# Mutating an antibody Fv against a SigE family sigma factor

Target, a SigE family RNA polymerase sigma factor from Actinomycetota: MRIRDRDSEFKDFYRHEAPRLRRLAVMLTGDSERASDLAQDTLIKMYTGWNRIRNDDPAPYARRVLVNLCRSAYRRRMLELRKAPAPPTDVVDKEGRVEEALRVAAALSALSTIQRAVVLLRFYEDMTQPEIAQVLDRPLNTVKSDLRRALEKLRPMLDDDIRESR

Starting Fv: VH: QVQLVQSGAEVKKPGASVKVSCKASGYIFTFANMHWVRQAPGQGLEWMGYIYALDGETEYNQKFKDRVTMTRDTSTSTVYMELSSLRSEDTAVYYCARAKGPSPYIGYWGQGTLVTVSS VL: DVVMTQSPLSLPVTLGQPASISCRSSQSFGEYSAKSFLHWFQQRPGQSPRRLIYKLSKRASGVPDRFSGSGSGTDFTLKISRVEAEDVGVYYCSQALELPLTFGGGTKVEIK

The two are predicted to dock like this:
């Protein structure tokens, strides 16, 4: 009974959170193949620690695990690029709705991994700055500074309401 | 901080169309879904669908699929809901509502727009 | 579609007394799903709905601690420990587990 309840609860979490974690990983890394691997690694860690994690709020904890894995993978990838040839650049320009997505994606790729995480948790995941500080295990004033610097880099693409909030 | 400001009340005849606007502020417009929910007089809440502001993809309640169109204008941070072939039972207050985060659940509501359909 | 059924439809309450609103879903929620996708809205007379309780039991910003939510499986409850005059209105449960999003039929709370 108890073992069946644990596995059922995790399946329920997986069903709803796996696609969200994958999408967040794509936005953090810009690479759908690596994002799938990172989301899977996150879910394995969630499963392994489920009995401990389930008592708190598991969705924010999963974001913390994912961001940490993305930071580690980003650092390894940068070292690989120094040893290997520069990555290819493919540009496909289509009219309409893709333009806004490509502009946002390009702006996010210019941010550090921690700056991307803070922006995405704040505006994509709709977390408060204190919540982000808890999720990332990062001082609140540091999160505020990260967000400010990230928004300065994104400034040309933000509407006036967001640019004026500090 | 999040504000959703809707267009004013409308009176329409059966068979006409109505287009309600919802201007958003206080968040990155392209990061969230915008839902539409209606409430007939003295009745409960009925979900009509949503639009994802980033790419304009929509999900409609099957009940309205053939009559509803949702669009957005990212340059003005505005979402539109158009309902065609209006009937008297479409008389309702129409709300735009923003999902909290990428999830389909609703967090912030506009002030509502009364649409009256009378013959 | 997930059908949400509320009872009672009308709830006259004496000021200062407790109130309890039941919501039943046509599908069983897993424990994570209830804590993620079961919500309550309050609609005061003449106003838009506002989020009251979200994720089963979390109070939205500005909601007094006299409001609490609980439940599991198919059965969910909103409680008001001591009803005040400002609590008059219609209360809706809601599921965001799957589309279409659905709401309970509402419970009108009135002071008697």
């Amino acid at each position: 009974m108890r073992i069946r309840d644990r596995d059922s609860e995790f399946k329920d979490f997986y069903r709803h959170e796996a696609p969200r974690l994958r999408r967040l990983a794509v936005m953090l890394t810009g690479d759908s193949e690596r994002a799938s691997d990172l989301a899977q690694d996150t879910l394995i860690k969630m499963y392994t620690g489920w009995n401990r994690i389930r008592n708190d709020d598991p969705a924010p904890y999963a974001r913390r695990v994912l961001v940490n894995l993305c930071r580690s993978a980003y650092r390894r990838r940068m070292l690989e690029l120094r040893k290997a040839p520069a990555p290819p650049t493919d540009v496909v320009d289509k009219e309409g709705r893709v333009e806004e997505a490509l502009r946002v994606a390009a702006a996010l790729s210019a941010l550090s991994t921690i700056q991307r995480a803070v922006v995405l948790l704040r505006f994509y995941e709709d977390m408060t700055q204190p919540e982000i500080a808890q999720v990332l295990d990062r001082p609140l004033n540091t999160v505020k500074s990260d967000l400010r610097r990230a928004l300065e880099k994104l400034r040309p693409m933000l509407d006036d309401d967001i640019r004026e909030s500090r | 901080q999040v504000q959703l400001v809707q267009s004013g009340a409308e009176v329409k005849k059966p068979g006409a169309s109505v287009k309600v606007s919802c201007k958003a502020s206080g968040y990155i417009f392209t990061f969230a879904n915008m839902h539409w929910v209606r409430q007939a007089p003295g009745q409960g809440l009925e979900w009509m669908g949503y639009i994802y502001a980033l790419d304009g993809e929509t999900e409609y309640n099957q009940k309205f699929k053939d009559r509803v169109t949702m669009t957005r204008d990212t340059s003005t941070s505005t979402v539109y809901m158009e309902l065609s072939s209006l009937r008297s039972e479409d008389t309702a207050v129409y709300y735009c509502a923003r999902a909290k985060g990428p999830s389909p659940y609703i967090g912030y509501w506009g002030q509502g727009t009364l649409v009256t359909v009378s013959s | 579609d997930v059908v949400m059924t509320q009872s009672p439809l009308s709830l006259p309450v004496t000021l200062g007394q407790p109130a309890s609103i039941s919501c039943r879903s046509s599908q069983s929620f897993g424990e994570y799903s209830a804590k993620s996708f079961l919500h309550w809205f309050q609609q005061r007379p003449g106003q838009s709905p506002r989020r009251l309780i979200y994720k089963l039991s979390k109070r939205a910003s500005g909601v007094p601690d006299r409001f609490s939510g609980s439940g599991s499986g198919t059965d969910f409850t909103l409680k008001i420990s001591r009803v005040e005059a400002e609590d008059v209105g219609v209360y809706y449960c809601s599921q965001a587990l799957e589309l279409p999003l659905t709401f309970g039929g509402g419970t009108k709370v009135e002071i008697k």

The site is mostly helical. Initially, the heavy chain meets a hydrophobic patch (M27, V104, L120, F123, Y124) and the loop residue D126, while the light chain faces E9, D12, F13, H16 and their neighbors.

H: and L: mark the antibody's heavy and light chains, each numbered sequentially; target residues have no prefix. All structures and binding effects here are computed, not measured. Each variant is compared with the parent sequence, the best design so far.

## L:Y32I and L:S33L

Problem: What happens when two CDR-L1 residues become aliphatic?

Solution: The variant scores below the parent sequence and has no reliable pose. L:Y32 packs on D12, F13 and P58 and hydrogen-bonds to E17, while L:S33 hydrogen-bonds to D12. Removing both hydroxyls beside these acids may be costly.

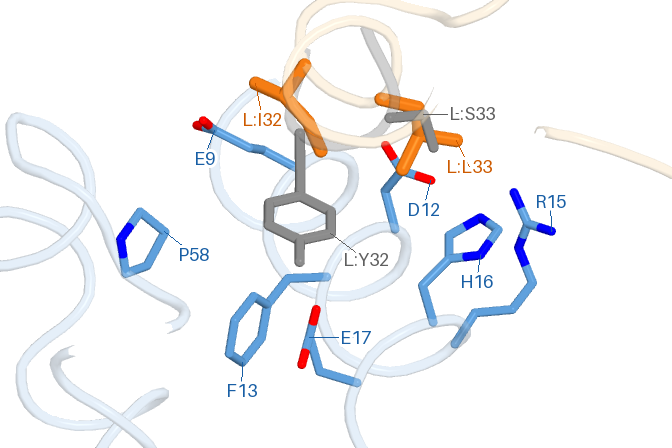
L:Y32I and L:S33L, overlaid on the earlier pose near D12, F13 and E17, with old side chains gray, new ones orange and target residues blue. Dashes in these pictures mark polar contacts in a single prediction; the discussion ignores those that don't recur across predictions.

## L:Y32R and L:L97S

Problem: How does arginine in CDR-L1 fare alongside serine in CDR-L3?

Solution: The pair is predicted to weaken binding. Arginine might complement nearby acids, but it replaces a well-packed ring, and serine shortens the leucine resting on H16. With the pose uncertain, neither can be singled out.

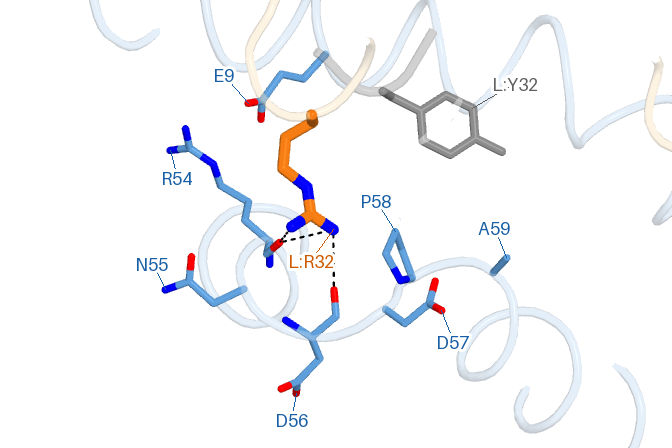
L:Y32R near E9, R54, D57 and P58.

## H:R98K and H:G101L

Problem: What follows from swapping one base for another and enlarging a glycine in CDR-H3?

Solution: This variant scores below the parent sequence, with no dependable pose. H:R98 forms a salt bridge with D126, and H:G101 grazes Y124, E125 and D126. Lysine may reach differently, or leucine may crowd the loop.

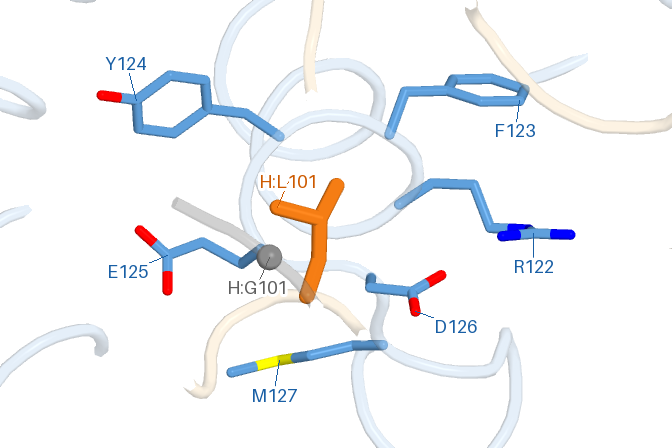
H:G101L, overlaid on the earlier pose near Y124, E125 and D126.

## L:Y32R and L:F37V

Problem: What is the effect of replacing two CDR-L1 rings?

Solution: Predicted binding weakens, and the pose is unresolved. Besides the tyrosine's contacts, the variant risks the packing of L:F37 on H16 and R20, which the smaller valine probably cannot match.

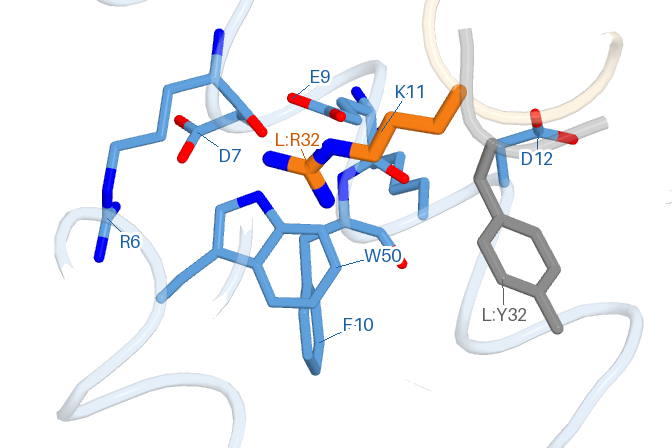
L:Y32R, overlaid on the earlier pose near E9, D12 and W50.

## H:Y52F and H:E57V

Problem: What does removing a hydroxyl and a charge from CDR-H2 do?

Solution: The variant scores far above the parent sequence and replaces it. H:F52 keeps the packing on R23 and adds Y124, while position H:57 has no lasting contact before or after.

The pose shifts: framework H:R72 gains a salt bridge with E100, and L:E31 and L:Y32 gain backbone hydrogen bonds to E9, although L:Y32 leaves E17 and H:F31 leaves M27. A less polar ring may suit Y124, but either mutation could drive the gain.

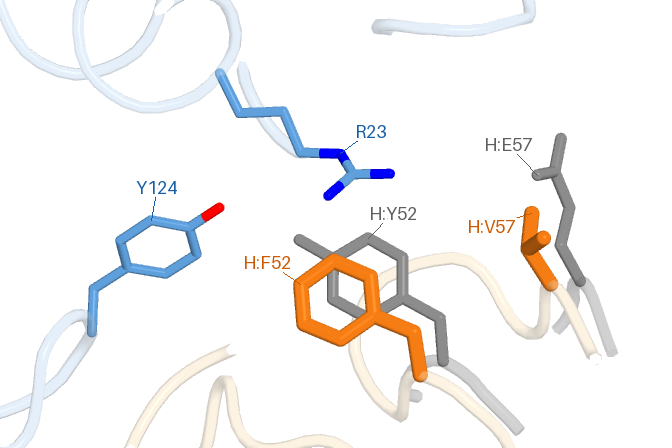
H:Y52F and H:E57V near R23 and Y124, with the old binder overlaid on the new pose.

## L:L97Y

Problem: How does a larger, aromatic residue fare at this CDR-L3 position?

Solution: It is predicted to weaken binding. Leucine packs on D12 and makes backbone hydrogen bonds to R15 and H16. Tyrosine still engages both R15 and H16, but the pose moves, perhaps to accommodate its bulk. Despite renewed contact with E17, the Fv loses both backbone bonds to E9 and the packing of H:F31 on Y124.

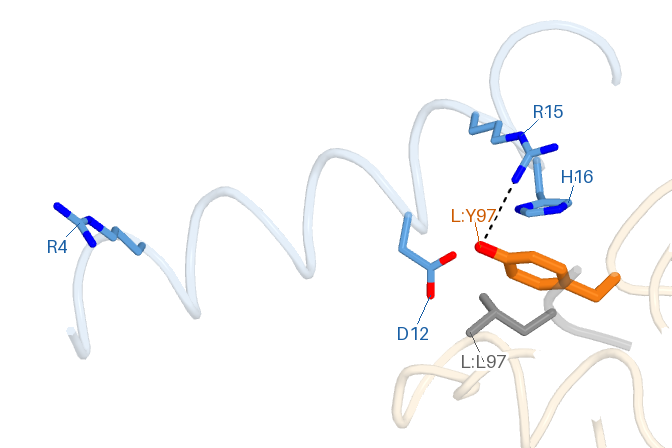
L:L97Y near D12, R15 and H16.

## L:Y32R

Problem: What does this arginine do on its own?

Solution: It scores far below the parent sequence and yields no trustworthy pose. L:Y32 now packs against E9, D12, F13, W50 and P58. Despite the acids, this partly hydrophobic surface seems to favor a ring over a flexible cation.

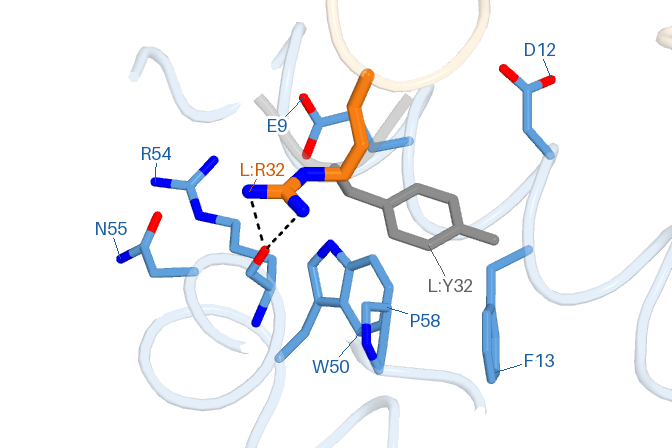
L:Y32R near E9, F13, W50 and P58.

## H:F29L and H:L54E

Problem: What comes of a smaller CDR-H1 side chain and an added CDR-H2 acid?

Solution: Predicted binding weakens sharply, leaving no credible pose. H:L54 packs on E100, so glutamate there could be repelled. H:F29 has no stable target contact but may support its own loop.

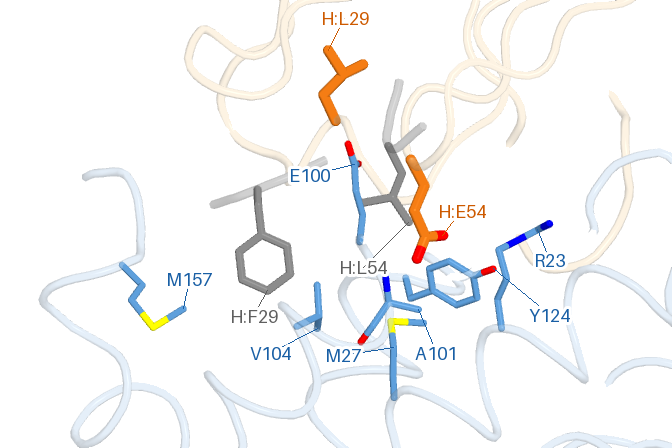
H:L54E and H:F29L, with R23, E100, A101 and V104.

## H:G101P and H:P102L

Problem: What if the CDR-H3 proline moves one place earlier, with leucine following it?

Solution: The result scores far below the parent sequence, and its pose is uncertain. H:P102 packs on R20 and Y124. Replacing glycine with proline restricts the backbone, which could reshape this contact loop, though leucine may also contribute.

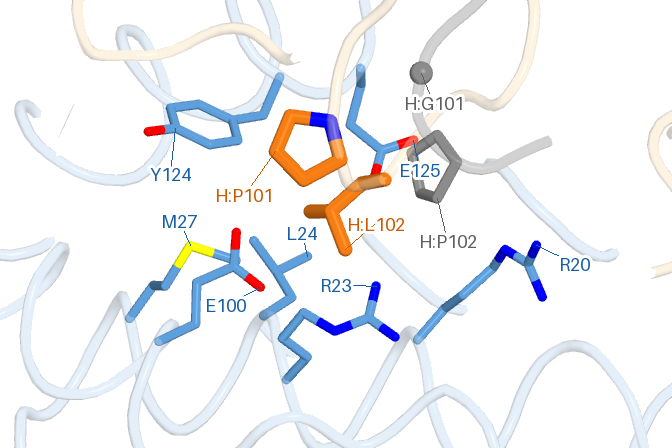
H:G101P and H:P102L near R20, Y124 and E125.

## L:S28F

Problem: How does a large hydrophobic residue fare at the edge of the interface, in CDR-L1?

Solution: The mutation is predicted to weaken binding. Serine touches M1, whereas phenylalanine finds no steady partner. The shifted pose adds a hydrogen bond from H:S77 to D159 but loses the H:L54 and H:R72 contacts with E100 and the L:E98 salt bridge with R15. Local contacts do not explain the shift.

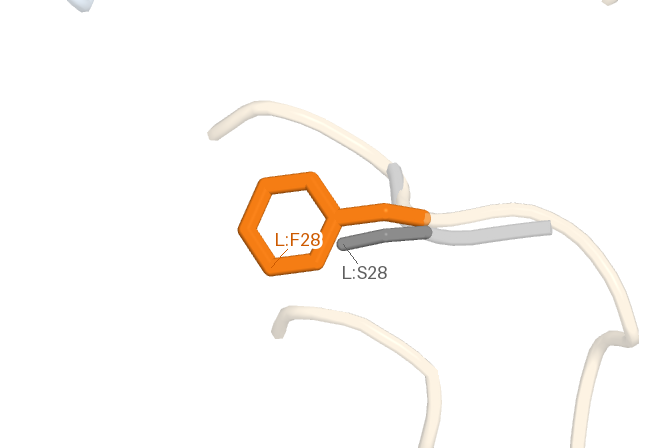
L:S28F, with the old binder overlaid on the new pose and no target residue close enough to draw.

## H:Y27K and H:F52W

Problem: What results from a cation in CDR-H1 and a bigger ring in CDR-H2?

Solution: Together they score below the parent sequence. H:Y27 only brushes I162; lysine pairs with D126 but approaches the like-charged R122. Tryptophan keeps Y124 and trades R23 for E100. As the pose moves, H:D55 gains a salt bridge with R103, but H:F31 loses Y124 and H:R72 loses E100. The new contacts apparently fail to compensate.

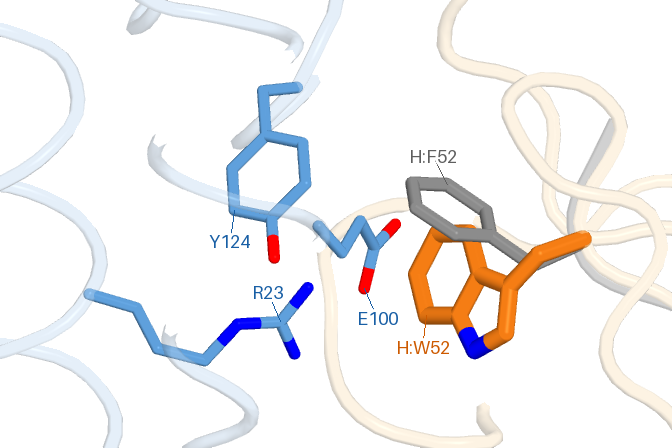
H:F52W near R23, E100 and Y124, with the old binder overlaid on the new pose.

## H:A53P and H:P102S

Problem: What happens when CDR-H2 gains a proline and CDR-H3 loses one?

Solution: The pair is predicted to strengthen binding and enters the parent sequence. H:S102 stays against Y124 and makes a backbone hydrogen bond with R20, on which H:P104 now packs, although the H:R72 salt bridge disappears. Position H:53 has no persistent contact either way. Serine may let CDR-H3 settle better, but the proline could also help by stiffening CDR-H2.

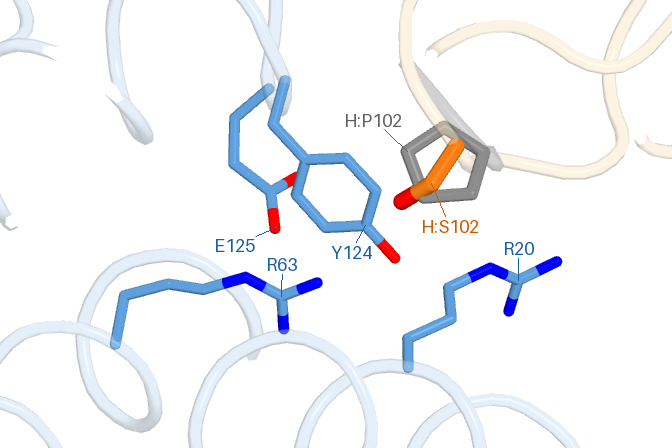
H:P102S near R20, Y124 and E125.

## H:G101K

Problem: How does lysine fare in place of the CDR-H3 glycine, close to target acids?

Solution: It scores far below the parent sequence. Lysine gains a salt bridge with E100 and contacts with Y124, but sits near the positive R97. The pose shifts, separating H:D55 from R23 and H:P104 from R20, and breaking the L:L97 backbone bond to R15. With the leucine and proline variants, this suggests the loop needs glycine's small size or flexibility.

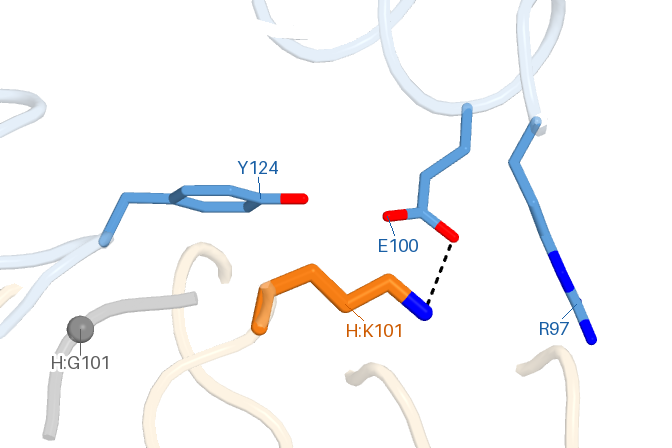
H:G101K near R97, E100 and Y124, with the old binder overlaid on the new pose.

## H:F31H

Problem: What does a smaller, polar ring do in CDR-H1?

Solution: Histidine is predicted to weaken binding greatly. Phenylalanine packs on V104, L120, F123 and Y124; histidine keeps only Y124, adding a hydrogen bond to it. That bond and new D126 contacts in the shifted pose seem a poor exchange for covering the hydrophobic patch.

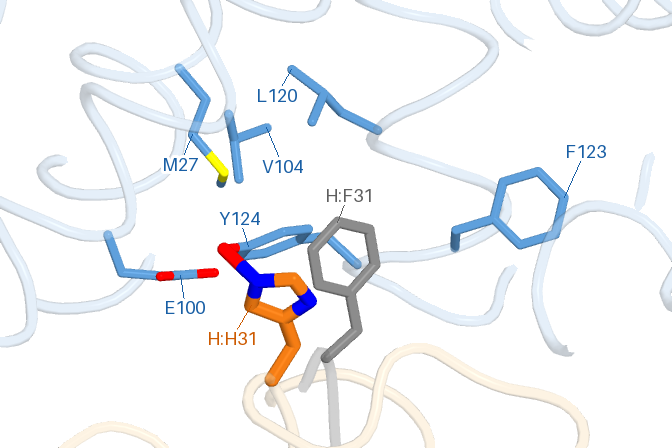
H:F31H near V104, L120, F123 and Y124.

## H:S102D and L:Y32F

Problem: What is the effect of adding a CDR-H3 acid while removing a CDR-L1 hydroxyl?

Solution: The variant scores far below the parent sequence. Aspartate forms a salt bridge with R23, but H:D55 loses its own, suggesting competition. L:F32 retains F13 and P58 while giving up E9, D12 and W50, and L:E98 loses its R15 salt bridge. Either mutation could be responsible.

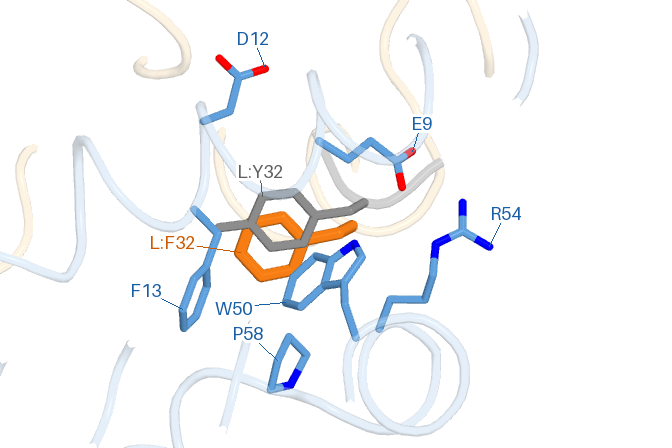
L:Y32F near E9, D12, F13, W50 and P58.

## L:G30N

Problem: What does an amide side chain do at this CDR-L1 glycine?

Solution: Asparagine is predicted to strengthen binding and is kept. Where glycine merely skims E9, it packs on that residue and hydrogen-bonds to S8 and D12. H:R72 regains E100, and H:K100 bonds to the D126 backbone. A neutral amide plausibly suits this acidic helix face, even though L:E31 now lies close to E9.

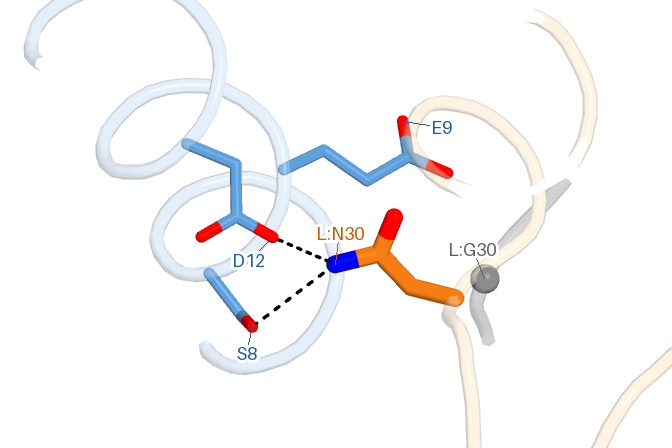
L:G30N near S8, E9 and D12.

## What the target favors

The best design carries H:Y52F, H:A53P, H:E57V, H:P102S and L:G30N. It scores far above the start and has a confidently modelled interface.

Final Fv: VH: QVQLVQSGAEVKKPGASVKVSCKASGYIFTFANMHWVRQAPGQGLEWMGYIFPLDGVTEYNQKFKDRVTMTRDTSTSTVYMELSSLRSEDTAVYYCARAKGSSPYIGYWGQGTLVTVSS VL: DVVMTQSPLSLPVTLGQPASISCRSSQSFNEYSAKSFLHWFQQRPGQSPRRLIYKLSKRASGVPDRFSGSGSGTDFTLKISRVEAEDVGVYYCSQALELPLTFGGGTKVEIK

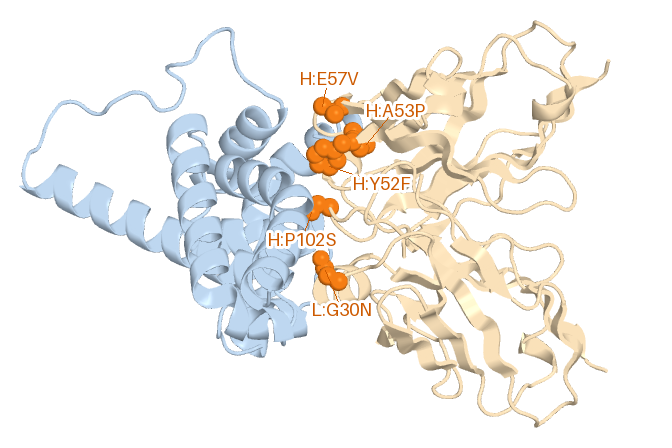
The final complex, with the target pale blue, the binder pale orange and mutated side chains as orange spheres.

The predictions favor two aromatic anchors: H:F31 on the M27, V104, L120, F123 and Y124 patch, and L:Y32 against F13, W50 and P58. Neutral hydrogen-bonding side chains at L:30 and L:33 suit D12, and leucine suits L:97. H:F52 against R23 and Y124 and H:S102 against R20 are also favored, though each arrives with a second mutation.

Salt bridges support these anchors: H:D55 with R23, H:R72 with E100, H:R98 with D126, L:E31 with R54, L:E98 with R15, and L:K55 and L:K58 with D57.

The predictions discourage histidine at H:31, arginine at L:32, larger rings at L:28 or L:97, and replacing H:G101. They also caution against adding a salt bridge at the expense of existing contacts.